# Side-chain swaps in a minibinder against a Paenibacillus alba receiver domain

The target is the cyclic-phosphate processing receiver domain-containing protein from Paenibacillus alba.

Target sequence: MKANIYLDDLRDCPEGFIVARTFEEAIQYFKRYTIEILSLDHDLGEDENGNELPNGYDFVKYFCENGLRASKIFLHTDNPVSAASTFKLLSKSVQL

Starting binder sequence: NPIEVILNPSFKDGEKKEHLKIKNINDEGKVYYTLKVDESEEEIKFKNLSDLIKALEILKEKLSEEGKKDIQIIINGLKELKEELEQ

Co-folded model of the target and the binder:
């Protein structure tokens, strides 16, 4: 079963996507579905104590290290530095 | 079957907010890049990262000072990628 994932702690997803609000939710969707499009935000919020939750870059590290697959990976964050860093990581990891 | 990583940063050109679309495409081991400056324009294909970077440098010089700063962040990241791939 195929799905498109929008990883974002706050924003609503576009039509045709399933929202994942956290790192862990995204992992569960990768276990359940064949993911065609993955769209990532960087900032995924904080816990109740103000500690940062795992972010989009952390997810991409997990993604690469565990052989997860997607046909298209969009970096939809408004932070250009984070977007560039994540783009670099994905590009190196796939041996492009 | 190609794998695409898509970066869609914004930049300012005067008062307008414009978008770039930069793709790194791996088609069964054949790696190339594309650049699209505006949704109405066709994608430009580049065989290597150096040529993509040169094209962005040219675009940057046409922009406002604020737009130059936005594009420079992307250029710096691509230059870092280029150096890491050459090691």
């Amino acid at each position: 079963m195929k799905a498109n994932i929008y990883l974002d702690d706050l924003r609503d997803c576009p039509e045709g996507f399933i929202v994942a609000r956290t790192f862990e939710e995204a992992i569960q969707y990768f276990k359940r579905y064949t993911i065609e499009i993955l769209s990532l935000d960087h900032d995924l919020g904080e816990d109740e104590n103000g500690n940062e939750l795992p972010n989009g870059y952390d997810f991409v590290k997990y993604f690469c290290e565990n052989g997860l697959r997607a046909s298209k990976i969009f970096l939809h964050t408004d932070n250009p530095v984070s977007a560039a860093s994540t783009f670099k990581l994905l590009s190196k990891s796939v041996q492009l | 079957n190609p794998i695409e990583v898509i970066l869609n940063p914004s930049f300012k050109d005067g008062e307008k907010k414009e978008h770039l679309k930069i793709k790194n495409i791996n088609d069964e081991g054949k790696v190339y890049y594309t650049l699209k400056v505006d949704e109405s324009e066709e994608e430009i294909k580049f065989k290597n990262l150096s040529d993509l970077i040169k094209a962005l440098e040219i675009l940057k010089e046409k922009l406002s000072e604020e737009g130059k700063k936005d594009i420079q962040i992307i250029i710096n990241g691509l230059k870092e990628l280029k150096e890491e791939l050459e090691q």

Every complex described here is a computed model, and every binding outcome is predicted rather than measured.

## I3A+V5H

In the binder's first strand, I3 grazes target A70 and S71, while V5 rests against target F87 and L90. What happens with alanine and histidine in their places?

Predicted affinity falls sharply, so the starting design remains the template, the best design so far. H5 meets target I73, L90 and V94 but leaves F87, and binder L7 loses target L75. A polar ring probably suits this hydrophobic patch poorly, though I3A may share the blame.

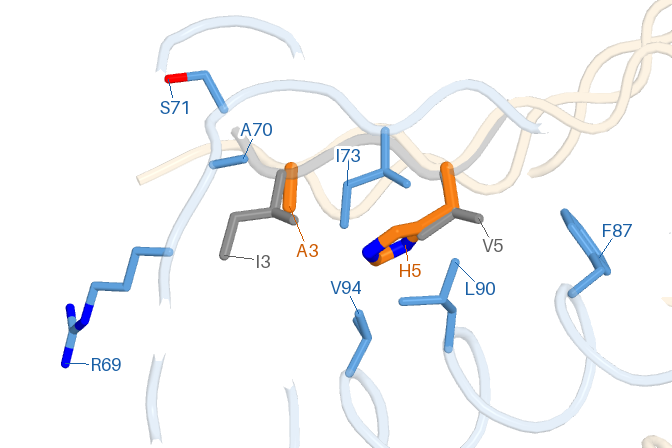
I3A+V5H near target S71, I73, F87, L90 and V94, with old side chains gray, new ones orange and target residues blue. These views use one predicted model apiece and draw its polar contacts as dashes; the description keeps to bonds found in a majority of the models.

## P9L

Binder P9, further along that strand, has no lasting contact with the target. What does leucine do here?

The modelled interface improves greatly, and this mutant becomes the template. L9 reaches target D78 and P80, while binder N8 gains a backbone hydrogen bond to target L75. Leucine likely adds contact surface, and removing proline's rigid ring may ease pairing with the target's strand.

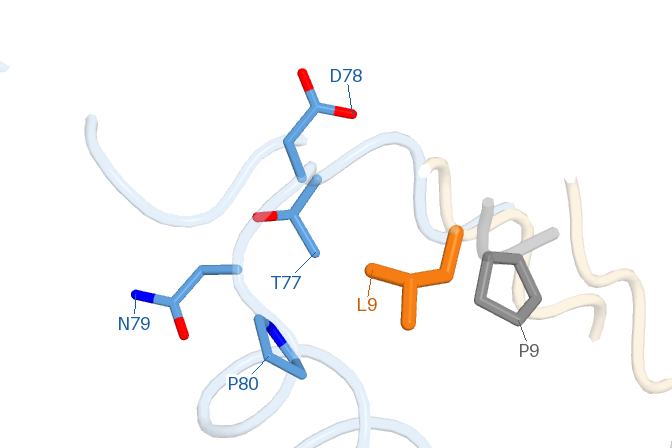
P9L beside target T77, D78, N79 and P80.

## L9F+N24V

Binder L9 touches target D78 and P80. N24, in the binder's second strand, lies against target F87 and hydrogen-bonds to S91 and Q95. How do phenylalanine and valine compare?

Predicted binding is about the same, and the template stays. F9 adds target T77, while V24 touches target S91, V94 and Q95 without hydrogen bonds. The swaps may each be neutral, or they may cancel.

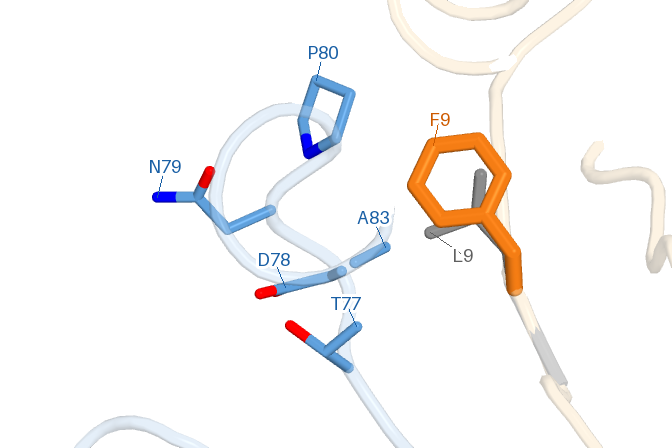
L9F with target T77, D78, P80 and A83.

## V5I+N8L

Binder V5 sits among target F87, L90 and V94, and binder N8 pairs with the backbone of target L75. What follows when both become more hydrophobic?

The pair is predicted to strengthen binding and is carried forward. I5 keeps valine's partners, while L8 adds contact with target F74 and a backbone bond to T77. Fuller packing and longer strand pairing are plausible causes, but neither swap can be credited alone.

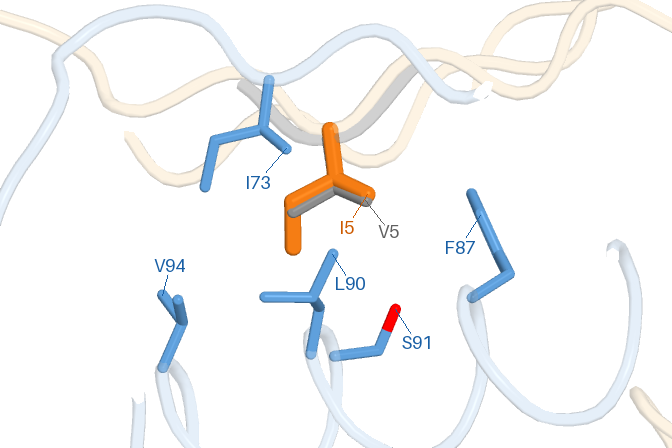
V5I amid target I73, F87, L90 and V94.

## I3T+S10Y

Toward opposite ends of the binder's first strand, I3 contacts target V94 and S10 skims target T77 and D78. Do threonine and tyrosine make a difference?

The mutant scores about level with the template and is set aside. T3 hydrogen-bonds to target S71, and Y10 lies along target H76, T77 and D78, with a backbone bond to T77. Losses elsewhere, including binder N26 against target V94, may offset these gains.

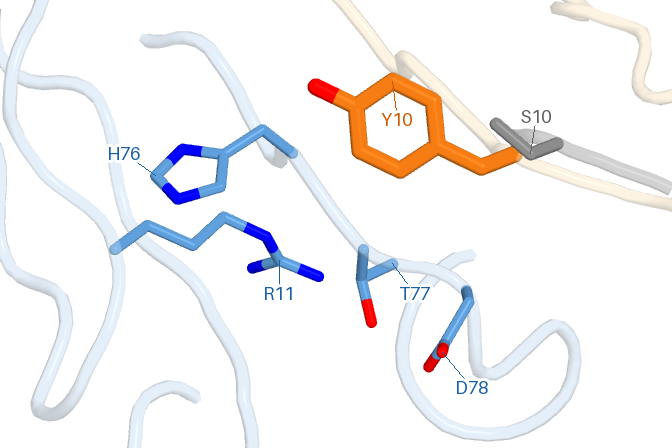
S10Y near target R11, H76, T77 and D78.

## S10T+N26L

Binder S10 only brushes the target, and N26, in the second strand, touches target V94. What about threonine and leucine?

Predicted affinity hardly moves, so neither is kept. T10 forms a backbone bond to target T77, and L26 still meets V94. These positions may be too peripheral to matter much.

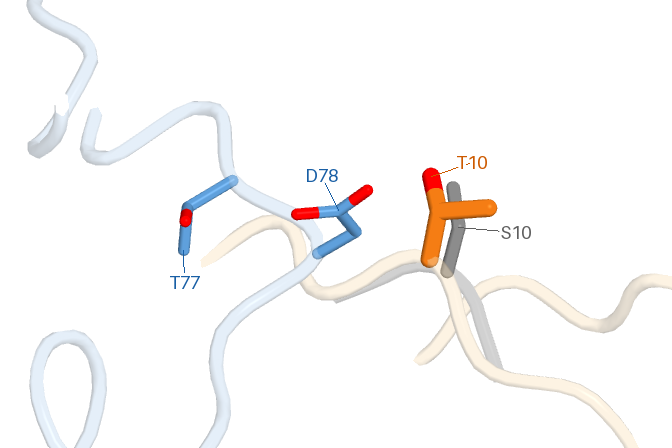
S10T beside target T77 and D78.

## D70R

D70, in the binder's second helix, leans on target P80. Does reversing its charge matter?

The modelled interface is of similar quality, and D70 stays. R70 retains P80 and hydrogen-bonds to the backbone of target D78, but binder L8 loses its bond to target T77 and binder I3 loses target V94. The exchange appears roughly even.

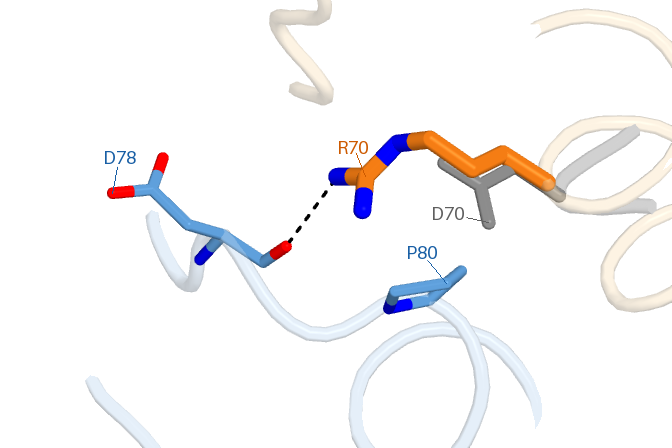
D70R with target D78 and P80.

## E4A+L85F

Binder E4 pairs through its backbone with target S71 and I73 and touches K72. L85, in the binder's second helix, meets target K92, Q95 and L96. What if the former shrinks and the latter grows?

Predicted binding is essentially unchanged, leaving the template in place. A4 loses K72 but preserves the backbone bonds, which are probably this position's main contribution. F85 keeps only K92.

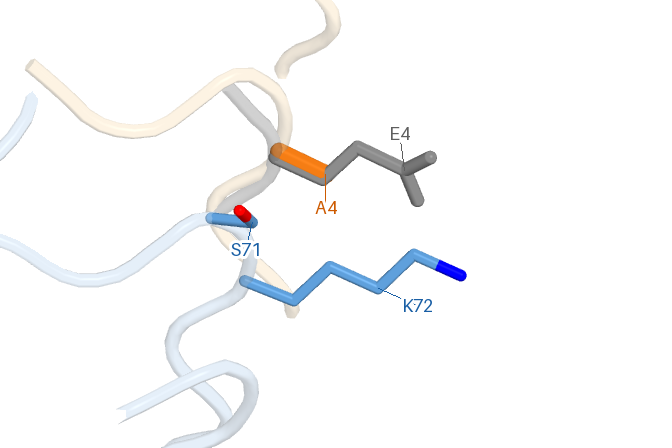
E4A next to target S71 and K72.

## I5T

Binder I5 nestles against target F87, L90 and V94. How does threonine, also branched but smaller and polar, fare?

It gives a poorer predicted binder, so I5 is retained. T5 keeps F87 and L90 but loses V94, and binder N24 loses its hydrogen bond to target S91. Together with the histidine mutant, this suggests that the patch prefers a nonpolar side chain.

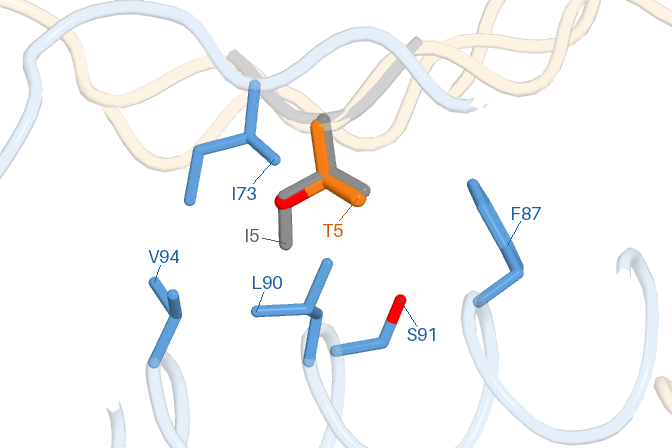
I5T among target I73, F87, L90 and V94.

## L8I

Binder L8 contacts target F74 and makes backbone bonds to L75 and T77. Does moving its branch point change anything?

Predicted affinity holds about steady, and L8 stays. I8 touches target H76 instead of F74, with the same backbone bonds. Strand pairing seems to matter more here than which ring the side chain meets.

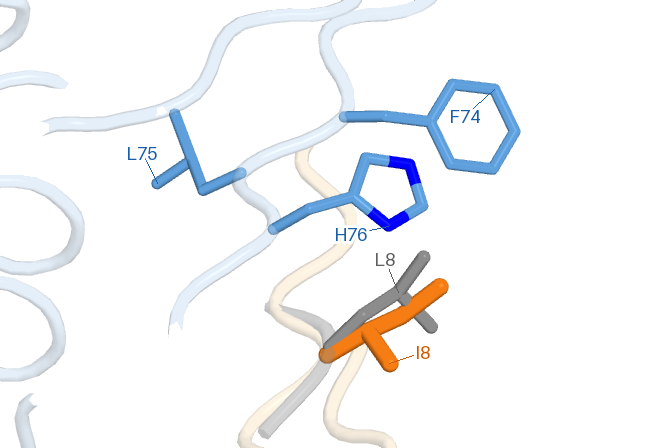
L8I alongside target F74, L75 and H76.

## E84L

E84, in the binder's second helix, forms salt bridges with target K88 and K92. What is the effect of uncharged leucine?

The mutant scores close to the template and is not adopted. L84 touches K88, and the salt bridges are gone. Surface ion pairs compete with water, which may explain why these seem dispensable.

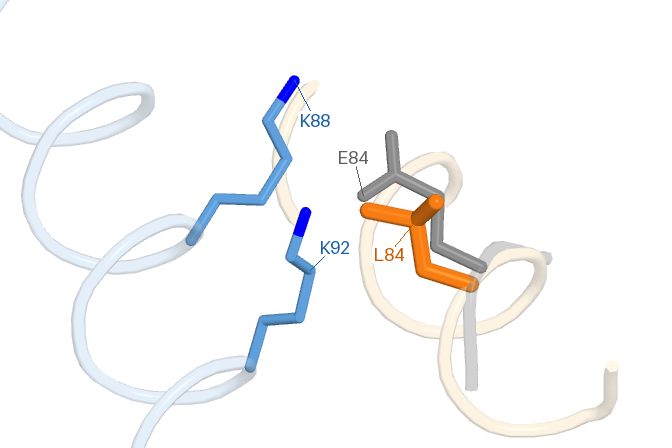
E84L facing target K88 and K92.

## N24E

In the current template, binder N24 contacts target F87 and hydrogen-bonds to S91. What does the longer, negatively charged glutamate do?

Predicted affinity rises, making this the new template. E24 lies against target F87, S91 and Q95 and hydrogen-bonds to S91 and Q95, while binder L81 gains contact with F87. Glutamate's reach probably helps it engage these polar groups, and lysines on the same target helix may favor its charge.

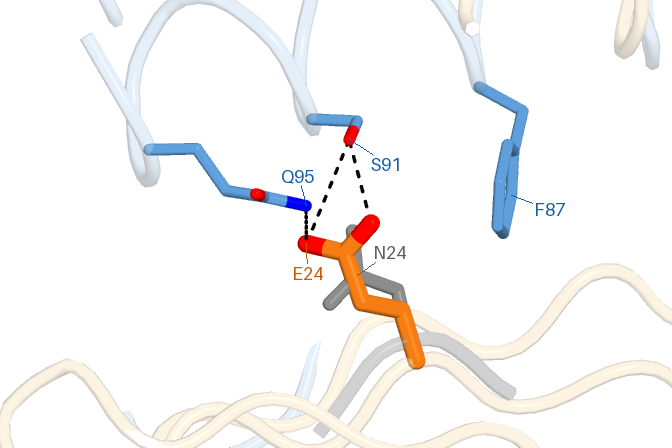
N24E with target F87, S91 and Q95.

## I22Y

I22, in the binder's second strand, rests on target F87. How does an aromatic partner for that ring compare?

The swap is predicted to weaken binding and is dropped. Y22 still touches F87, so the contacts do not explain the decline. Tyrosine's bulk or hydroxyl may simply fit less comfortably.

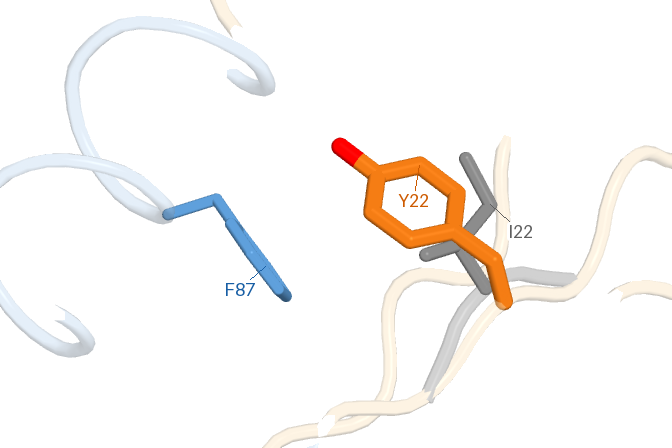
I22Y beside target F87.

## E84D

Binder E84 bridges to target K88 and K92. What if the charge stays but the side chain shortens?

There is little change in predicted binding, and E84 remains. D84 keeps only the bridge to K92. As with leucine, the result suggests a tolerant position.

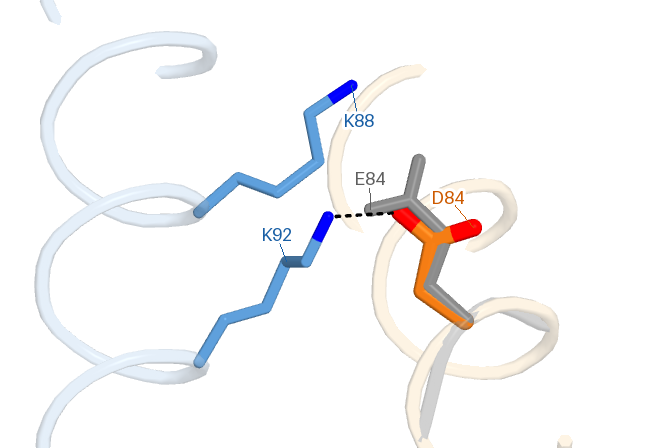
E84D near target K88 and K92.

## E4V

Binder E4 touches target K72 while its backbone bonds to target S71 and I73. Does valine, common in strands, alter the picture?

The modelled interface is about as good as before, and the template is unchanged. V4 preserves all those contacts. This again points to a role played mostly by the backbone.

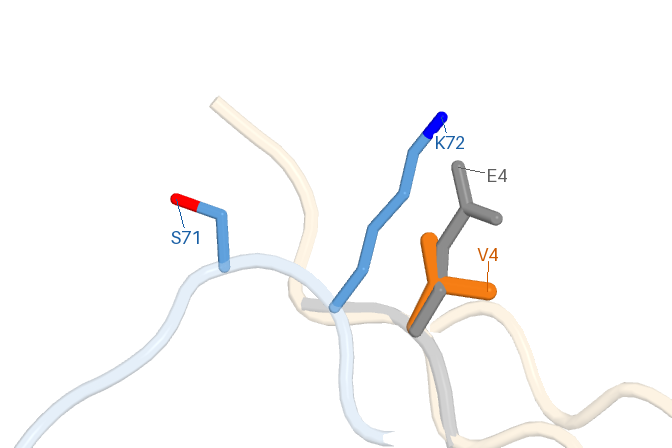
E4V with target S71 and K72.

## P2L+E24K

P2, in a binder loop, lightly touches target S71, while binder E24 engages target F87, S91 and Q95. What do leucine and lysine bring?

The mutant scores below the template and is discarded. L2 gains a backbone bond to target A70 and contacts with S71, K72, I73 and V94. K24 keeps F87 and bonds to the backbone of S91, but loses Q95. That loss, or positive charge near the target's lysines, may be responsible, although neither swap is tested alone.

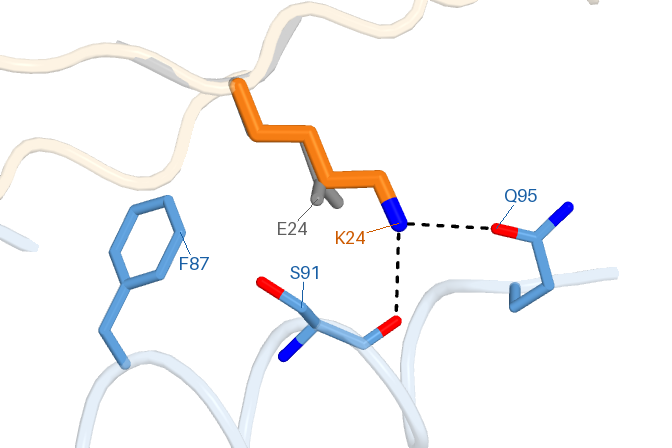
E24K near target F87, S91 and Q95.

## V5I+N8L+P9L+N24E

The best design overall carries these four swaps and is a far better predicted binder than the starting design.

Final binder sequence: NPIEIILLLSFKDGEKKEHLKIKEINDEGKVYYTLKVDESEEEIKFKNLSDLIKALEILKEKLSEEGKKDIQIIINGLKELKEELEQ

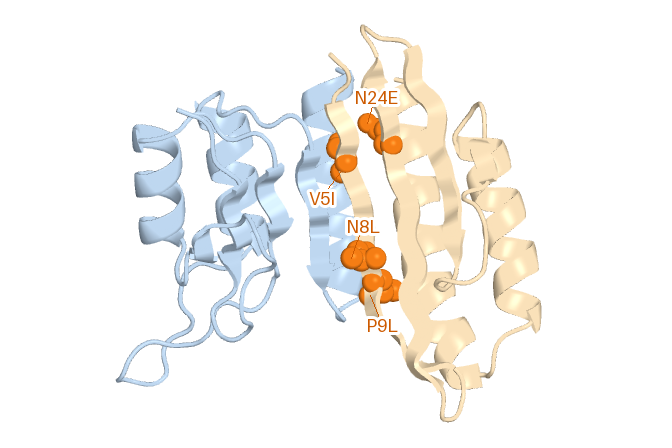
The final complex, with the target pale blue, the binder pale orange and the side chains changed from the start as orange spheres.

## What the predictions favor

The predictions favor a binder whose first strand pairs with the target backbone from S71 to T77, through binder positions 4, 6, 8 and 10. Side chains at 4, 8 and 10 have some freedom. Position 9 does best with a substantial hydrophobic residue, such as leucine, against target D78 and P80.

Around target F87, the models favor aliphatic side chains, with isoleucine at binder positions 5 and 22. Binder L7, L78 and L81 also meet that ring, though none is varied. At binder position 24, glutamate is preferred, reaching target S91 and Q95.

The choices to avoid are proline at binder position 9, polar residues at 5, tyrosine at 22 and possibly lysine at 24. Charge at binder positions 4, 70 and 84 appears to matter little, and extra contacts at the edges do not reliably raise predicted affinity.